# Side-chain substitutions in a minibinder against indolepyruvate ferredoxin oxidoreductase subunit beta

Target, from Aquificota: MTEENLQMVVTGLGGQGVILLTRIIGQWALLEGHGVLATETHGMATRGGSVTAHIKIGQHHFPLVAKGNAQVAIALAPGEEGRAKEYLAPQGILLTNREGEAQEKVWPIQATRIATEELGSPLFANLIMLGVLGRKILNTPRERLLEALKEVTNPKYLKDNSRALELGYKEAGNATT

Starting 78-residue minibinder: REFRFPASDIQLLFIYRPEDSDDPDEYVVYVRLRDGRTLVFRLRGEFSDSGSRLDIRDDDGDAKIYVEDGRLIIVLRR

Here is the predicted structure of the unmutated complex.
Amino acid sequence: MTEENLQMVVTGLGGQGVILLTRIIGQWALLEGHGVLATETHGMATRGGSVTAHIKIGQHHFPLVAKGNAQVAIALAPGEEGRAKEYLAPQGILLTNREGEAQEKVWPIQATRIATEELGSPLFANLIMLGVLGRKILNTPRERLLEALKEVTNPKYLKDNSRALELGYKEAGNATT
Amino acid sequence: REFRFPASDIQLLFIYRPEDSDDPDEYVVYVRLRDGRTLVFRLRGEFSDSGSRLDIRDDDGDAKIYVEDGRLIIVLRR
């Protein structure tokens, strides 16, 4: 909703591209004409541990999402799901990178498997999750997210990144998976 | 000389921990202003949501980002 503030968190482990995902979402919101505040709360270099990104779209003045306020949470690893859930509002939706059956407010996506099988690397799982977010939550055409992706990523990887995003949009539209 | 950028001048703010640092108090602050300029700082400080406080500044005071009366402000000195 363009008049509502959108608050979301992304949880994952260092190296899973939490920052890149956050930058693409922020750039997309910018292209849509919104203000963006985003921050990372556990980003120690070399920790290898949990990372939480906070993303607020709309008119906001403080860059952290309060617990219980997020409309969407994305967990990039199964072990990070618990932290992501702490931020969700009662009607909030969890996108989580794991196998499992979809529930009303919990949508598992096997993004690591798809990235590995289709693109040869689990590192594309974040962009597959972005595609699901784009189609199911942001309700935006793939081309708009691709435009944002081009602004913040190395054009050397554009083909693979575009394919990863396409796979996410396909996954979001496919009732059999 | 001192330049102040209230939240109304800011189109995008991204604060994150640099991957090339093991200092837990170090942050990168990336700012896109509404006039199209991009500013990037590497700052040290404290990030707190318990008192609605954000205060990140370099040791020399040449750049800082903080919240005053619930509103974000970025200050630069030349």
């Amino acid at each position: 909703m363009t008049e509502e503030n959108l608050q979301m968190v992304v949880t994952g482990l260092g190296g899973q591209g939490v920052i890149l995902l956050t930058r693409i979402i922020g750039q997309w919101a910018l292209l849509e004409g919104h203000g963006v505040l985003a921050t990372e709360t556990h980003g120690m270099a070399t920790r290898g541990g949990s990372v939480t990104a906070h993303i607020k779209i709309g008119q906001h003045h403080f860059p952290l999402v309060a617990k219980g306020n997020a409309q969407v949470a994305i967990a990039l690893a199964p072990g990070e799901e618990g932290r992501a859930k702490e931020y969700l509002a009662p009607q909030g939706i969890l996108l989580t990178n794991r196998e499992g059956e979809a529930q009303e407010k919990v949508w598992p996506i096997q993004a690591t498997r798809i990235a590995t099988e289709e693109l040869g690397s689990p590192l594309f799982a974040n962009l597959i999750m972005l595609g699901v977010l784009g189609r199911k939550i942001l309700n935006t055409p793939r081309e708009r997210l691709l435009e944002a992706l081009k602004e913040v990523t190395n054009p050397k990887y554009l083909k693979d990144n575009s394919r990863a995003l396409e796979l996410g949009y396909k996954e979001a539209g496919n009732a059999t998976t | 000389r001192e330049f102040r950028f209230p939240a109304s001048d800011i189109q995008l703010l991204f604060i994150y921990r640099p991957e090339d640092s093991d200092d837990p108090d170090e942050y990168v602050v990336y700012v896109r202003l509404r006039d199209g300029r991009t500013l990037v700082f590497r700052l040290r400080g404290e990030f707190s949501d318990s008192g609605s406080r954000l205060d990140i500044r370099d040791d020399d005071g040449d750049a800082k980002i903080y919240v005053e009366d619930g509103r974000l402000i970025i200050v630069l000195r030349r």

The site centers on target strand V36 to H42, flanked by helical residues I19, T22, R23, G26 and L30 and by the loop from H60 to L64. The binder's second strand pairs with the target strand through backbone hydrogen bonds from Q11, L13 and I15. Binder L12 and F14 face the helical side, while F47, D49 and L54 lie toward the loop.

All structures and outcomes here come from computation, and none is measured in an experiment. Each trial modifies the best design so far, called the template, and is compared with it. Residues are the binder's unless marked as the target's.

## The paired strand and nearby loops

Trial 1, I15Y, is predicted to bind much worse. I15 rests against target T39, and its backbone hydrogen-bonds to target A38, T39 and E40. The variant cannot be placed reliably on the target. Isoleucine is compact and favors strands, so the larger tyrosine may crowd the pairing.

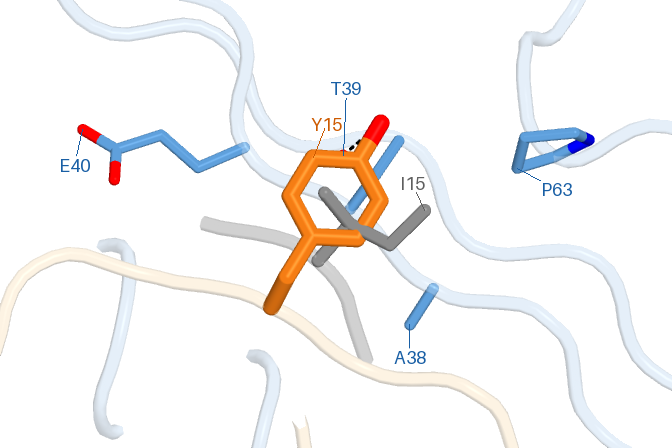
I15Y near target A38, T39 and E40, with the old side chain gray, the new one orange and target residues blue. Throughout, dashed lines are the polar contacts of just the one model drawn; only those that persist from model to model count as bonds in the text.

Trial 2 combines Q11M+I15L+F47Y+L72K and is predicted to bind much worse. In the template, Q11 meets target L30 and V36, I15 pairs with the target strand, F47 covers target T39 and L64, and L72 grazes target L37 and H61. No dependable complex emerges, and the loss cannot be assigned to one substitution.

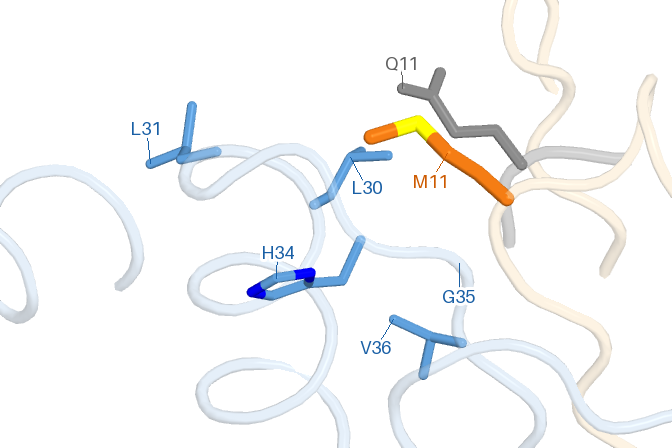
Q11M near target L30 and V36, with the variant laid onto the template's pose.

For trial 3, S52L+R53F, the prediction is worse binding. Both original loop residues only brush target F62. Larger hydrophobic side chains could in principle cover that ring, but the variant's placement is uncertain, leaving the cause unresolved.

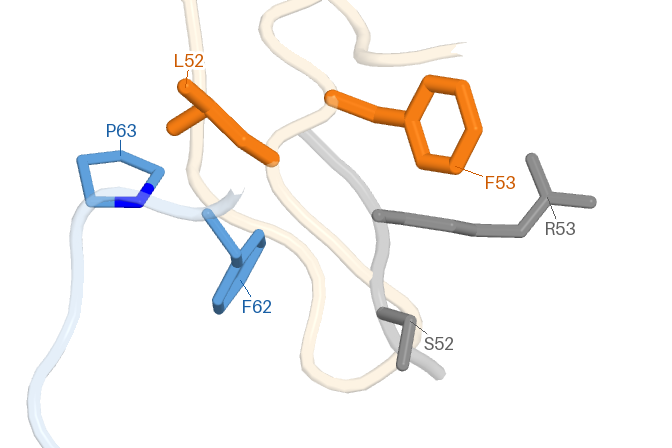
S52L+R53F near target F62 and P63, with the variant laid onto the template's pose.

Trial 4, A7I+R53K, is predicted to bind better and becomes the template. Where A7 hardly reaches target H61, I7 lies against both it and target L37. K53 keeps the positive charge and touches target F62 and L64 only lightly, while L13 and V67 gain contact with target P63. Added nonpolar contact at position 7 is a plausible cause, although neither substitution is tested alone.

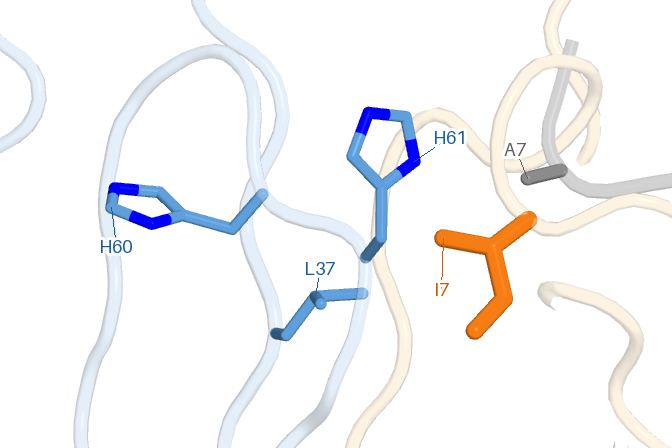
A7I beside target L37, H60 and H61.

With F14D+S52L+L54I+V67W, trial 5 is predicted to bind much worse and yields no trustworthy complex. In the template, F14 sits among target I19, T22, R23 and A38, and L54, V67 and, marginally, S52 meet target F62. Burying a charged aspartate in place of F14 is likely costly, and tryptophan may be too large at 67, but these effects are not separated.

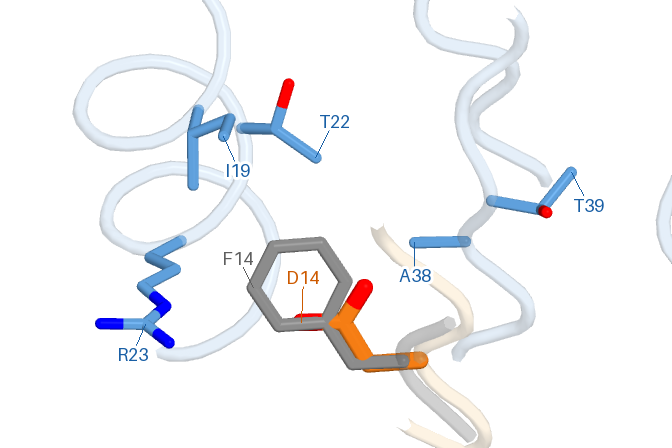
F14D among target I19, T22, R23 and A38.

## The face toward target T39 and F62

Trial 6, L54I alone, is predicted to bind much better and is carried forward. L54 contacts only target F62, whereas I54 extends across target F62, P63 and L64. Branching closer to the backbone suits a strand and may fit this nonpolar patch more closely in this template. The result also suggests that L54I is not what harms trial 5.

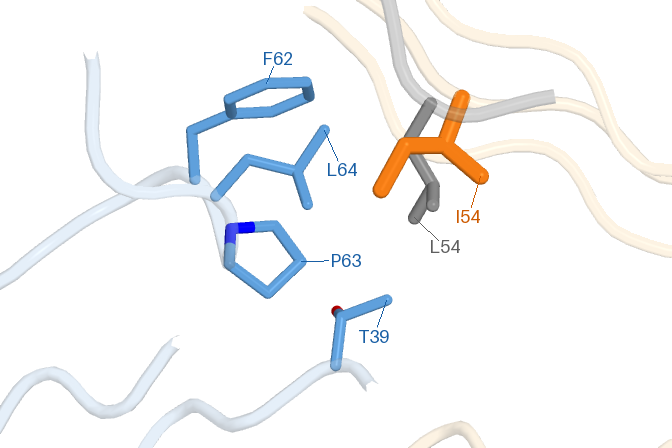
L54I against target F62, P63 and L64.

Worse binding is predicted for trial 7, F47Q. F47 now spans target T39 and T41, but glutamine retains only T41. Although I54 picks up target T39, L12 loses target G26 and D49 loses target L64. The aromatic ring appears to support the surrounding packing in this template.

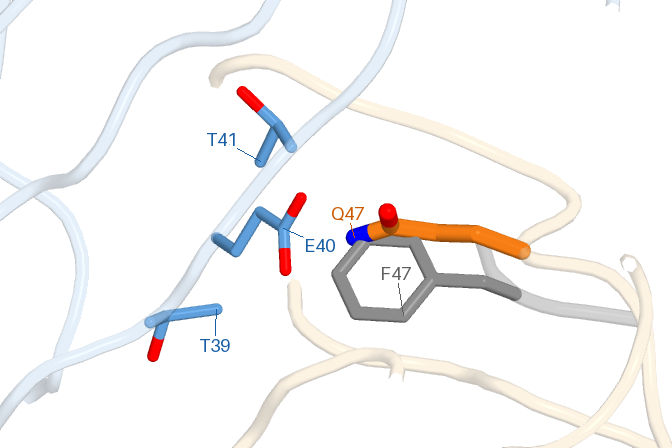
F47Q beside target T39, E40 and T41.

Trial 8, S52T, leaves predicted binding about the same and is not kept. Both small hydroxyl residues just skim target F62, so the extra methyl group finds little to engage.

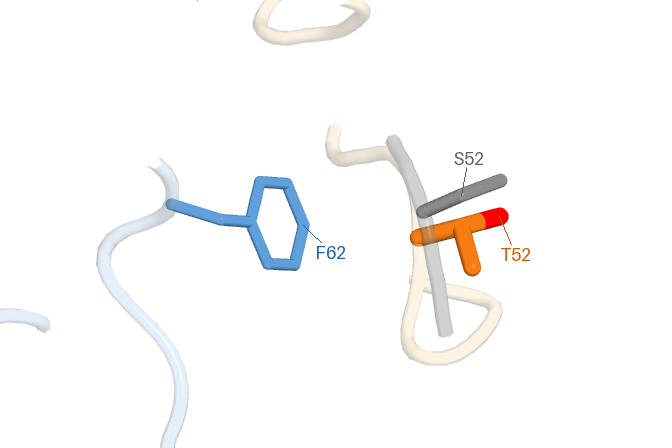
S52T near target F62.

## The periphery and the helical side

Trial 9, I73T, is predicted to bind about as well as the template. Neither residue makes lasting contact with the target. A hydrogen bond appears elsewhere, from R17 to the backbone of target T46, without evident benefit, and I73 stays.

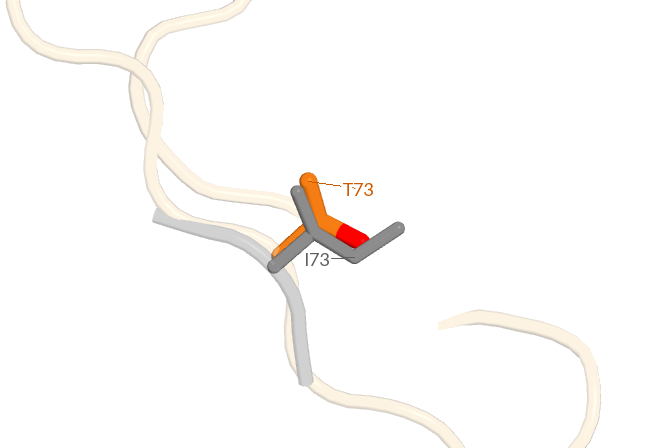
I73T, with no target residue close enough to be drawn.

In trial 10, L12V, predicted binding is again similar. Leucine lies against target G26 and V36, and the shorter valine meets target L30 instead. One nonpolar contact seems to substitute for another, and the template keeps leucine.

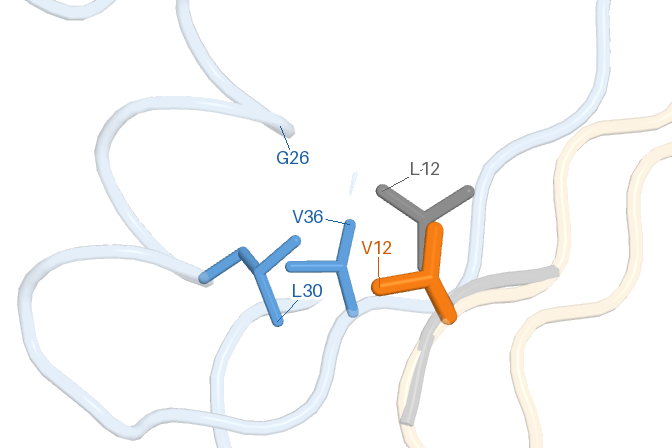
L12V among target G26, L30 and V36.

Trial 11, R32K+S52T+I65V+Y66L, is predicted to bind better, and all four substitutions enter the template. R32 no longer contacts the target steadily by this stage, and K32 only grazes target L30. Position 52 still skims target F62, positions 65 and 66 stay out of the interface, and I15 loses its packing against target T39. These contacts do not explain the gain, which may arise within the binder's own fold.

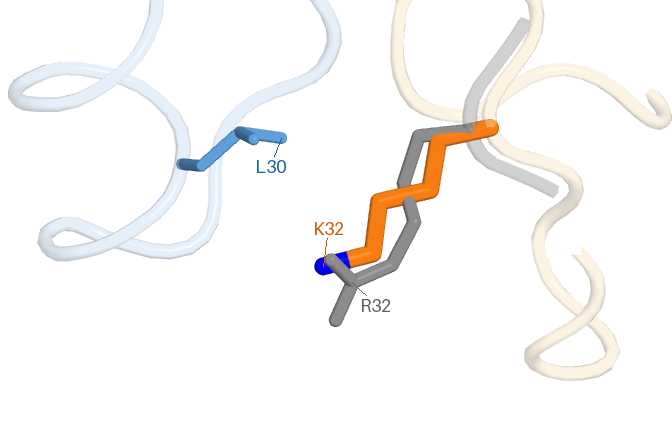
R32K near target L30.

## Around target F62 to L64

Trial 12, the reversion I54L, is predicted to bind about the same and is not adopted. Leucine gives up target P63 but holds target F62 and L64, the latter a contact it lacks just before trial 6. The large advantage of isoleucine in that trial therefore seems to depend on the surrounding sequence.

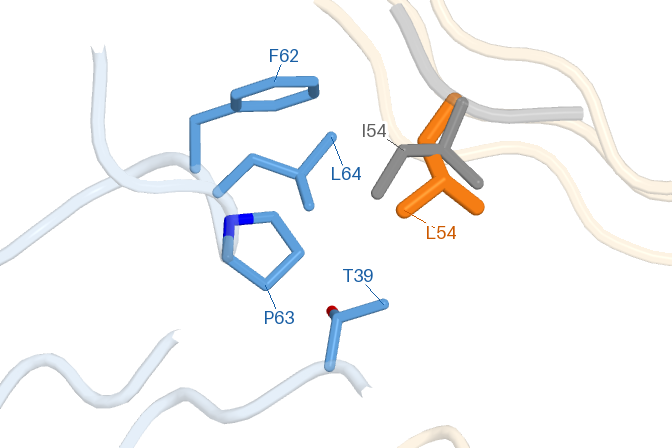
I54L against target F62, P63 and L64.

Trial 13 pairs F47Q+I54L, with little change in predicted binding. Q47 trades the ring's contacts with target T39 and T41 for a hydrogen bond to the backbone of target E40. L54 again lacks target P63, and Y16 loses target E40. The new bond, absent in trial 7, may compensate for the ring, though the template also differs. The pair is not kept.

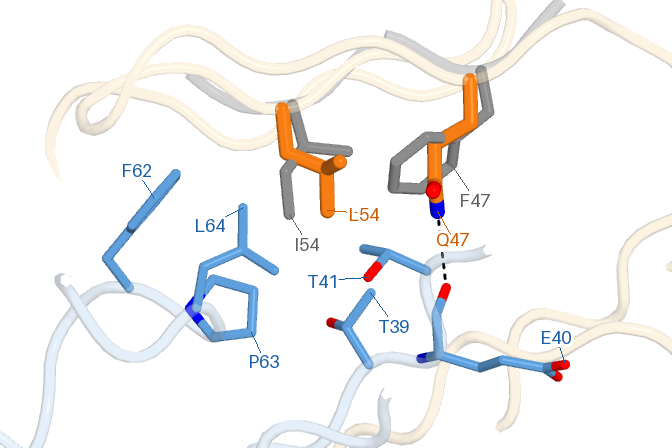
F47Q+I54L near target T39, E40, T41 and F62 to L64.

G51P+I54L, in trial 14, is also predicted to bind much like the template, which stands. Proline restricts the loop backbone far more than glycine, yet both just brush target F62. L54 loses target P63 and reaches target T39 while keeping F62 and L64.

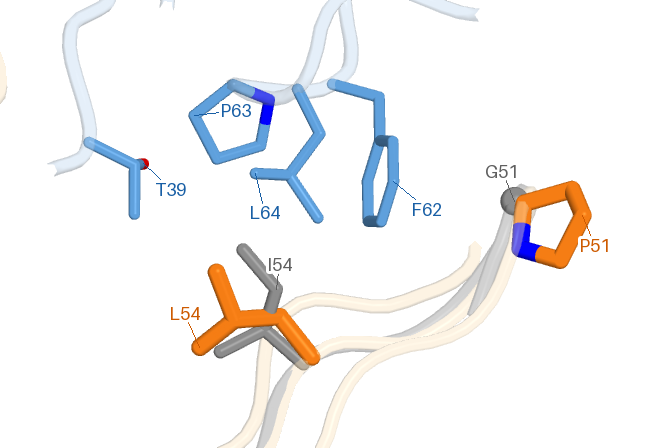
G51P+I54L near target T39, F62, P63 and L64.

## The flanks of the site and the outer loops

Trial 15, I7Y, is predicted to bind much worse. Tyrosine keeps isoleucine's contacts with target L37 and H61, adds target F62 and hydrogen-bonds to the backbone of target H61. Meanwhile Y16, at the far end of the paired strand, loses target E40. The bulky ring may shift the binder, but the contacts alone do not account for so large a loss.

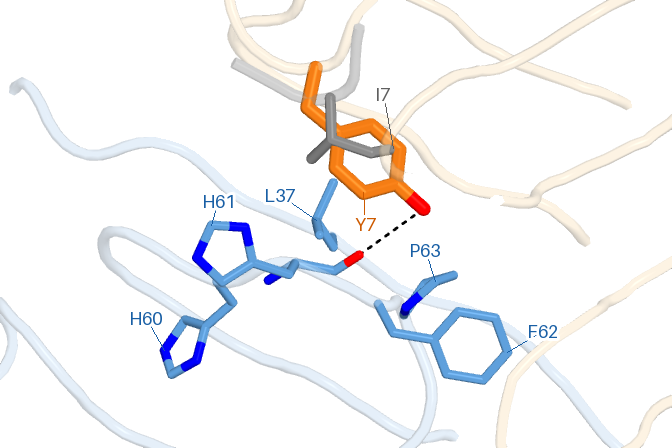
I7Y beside target L37, H61 and F62.

For trial 16, F14I, predicted binding is essentially unchanged, and F14 remains. Isoleucine retains target R23 and A38 but does not reach target I19 or T22. Both I15 and I54 gain contact with target T39, which may offset the smaller footprint.

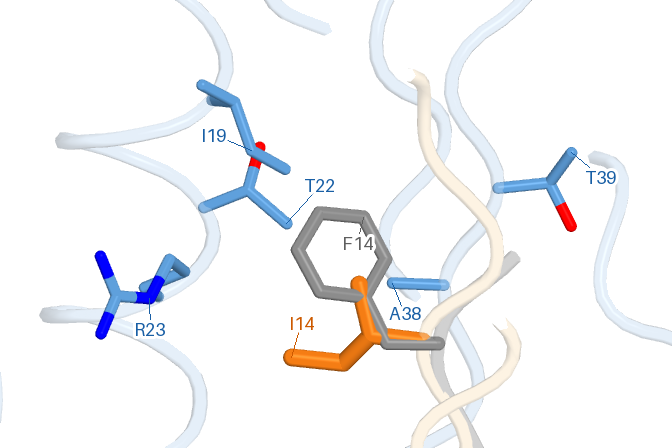
F14I among target I19, T22, R23 and A38.

Trial 17, P24I+V67M, is predicted to bind worse. V67 touches target F62 and P63, whereas methionine keeps only P63. F47 loses target T39, while I15 regains packing and a backbone hydrogen bond there. A poorer fit of the long, flexible methionine is plausible, but position 24, though out of contact, could matter through the loss of proline's rigidity.

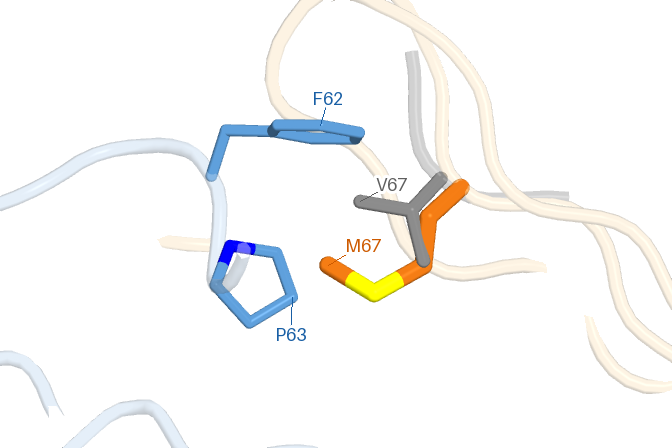
V67M beside target F62 and P63.

Trial 18, D25L+D59A, makes no appreciable difference to predicted binding and is not kept. Neither loop position engages the target before or after, consistent with these two negative charges contributing little.

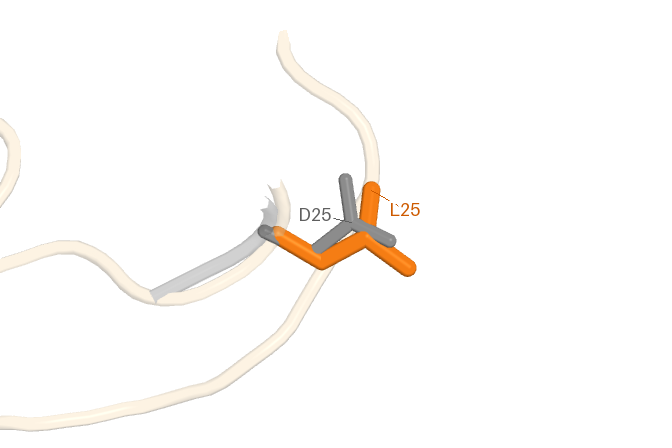
D25L, with no target residue close enough to be drawn.

## What the target wants

The best design is that of trial 11, carrying A7I+R32K+S52T+R53K+L54I+I65V+Y66L. It has a confidently modelled interface and is predicted to bind much better than the start.

Final sequence: REFRFPISDIQLLFIYRPEDSDDPDEYVVYVKLRDGRTLVFRLRGEFSDSGTKIDIRDDDGDAKVLVEDGRLIIVLRR

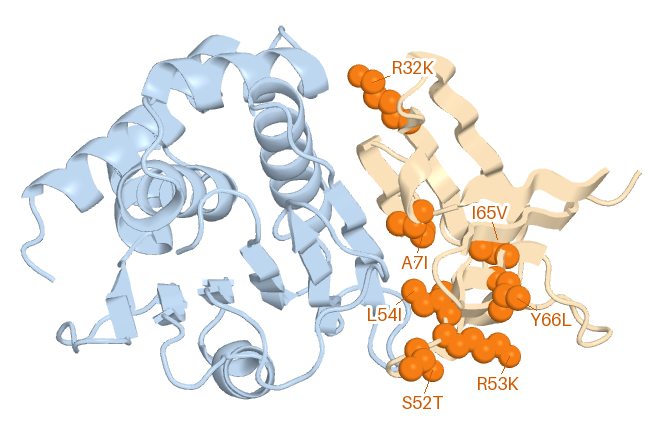
The final complex, with the target pale blue, the binder pale orange and side chains that differ from the start as orange spheres.

The predictions favor a binder that pairs positions 11, 13 and 15 with the backbone of target V36, A38 and E40, and has hydrophobic side chains on both flanks. On the helical side, leucine or valine serves at 12, and phenylalanine or isoleucine at 14. On the loop side, they favor isoleucine at 7 against target L37 and H61, and isoleucine at 54 with valine at 67 over target F62 and P63. Leucine at 54 is comparable in the final background. Phenylalanine is the safer choice at 47, where glutamine's effect depends on context.

Polar contacts border this core in the final model, with R17 hydrogen-bonding to target E40 and H42 and D22 forming a salt bridge with target R47, though no trial substitutes either. The predictions argue most directly against tyrosine at 7 or 15. Aspartate at 14, large hydrophobic residues at 52 and 53, and tryptophan or methionine at 67 also warrant caution, although each appears only in combinations predicted to bind worse.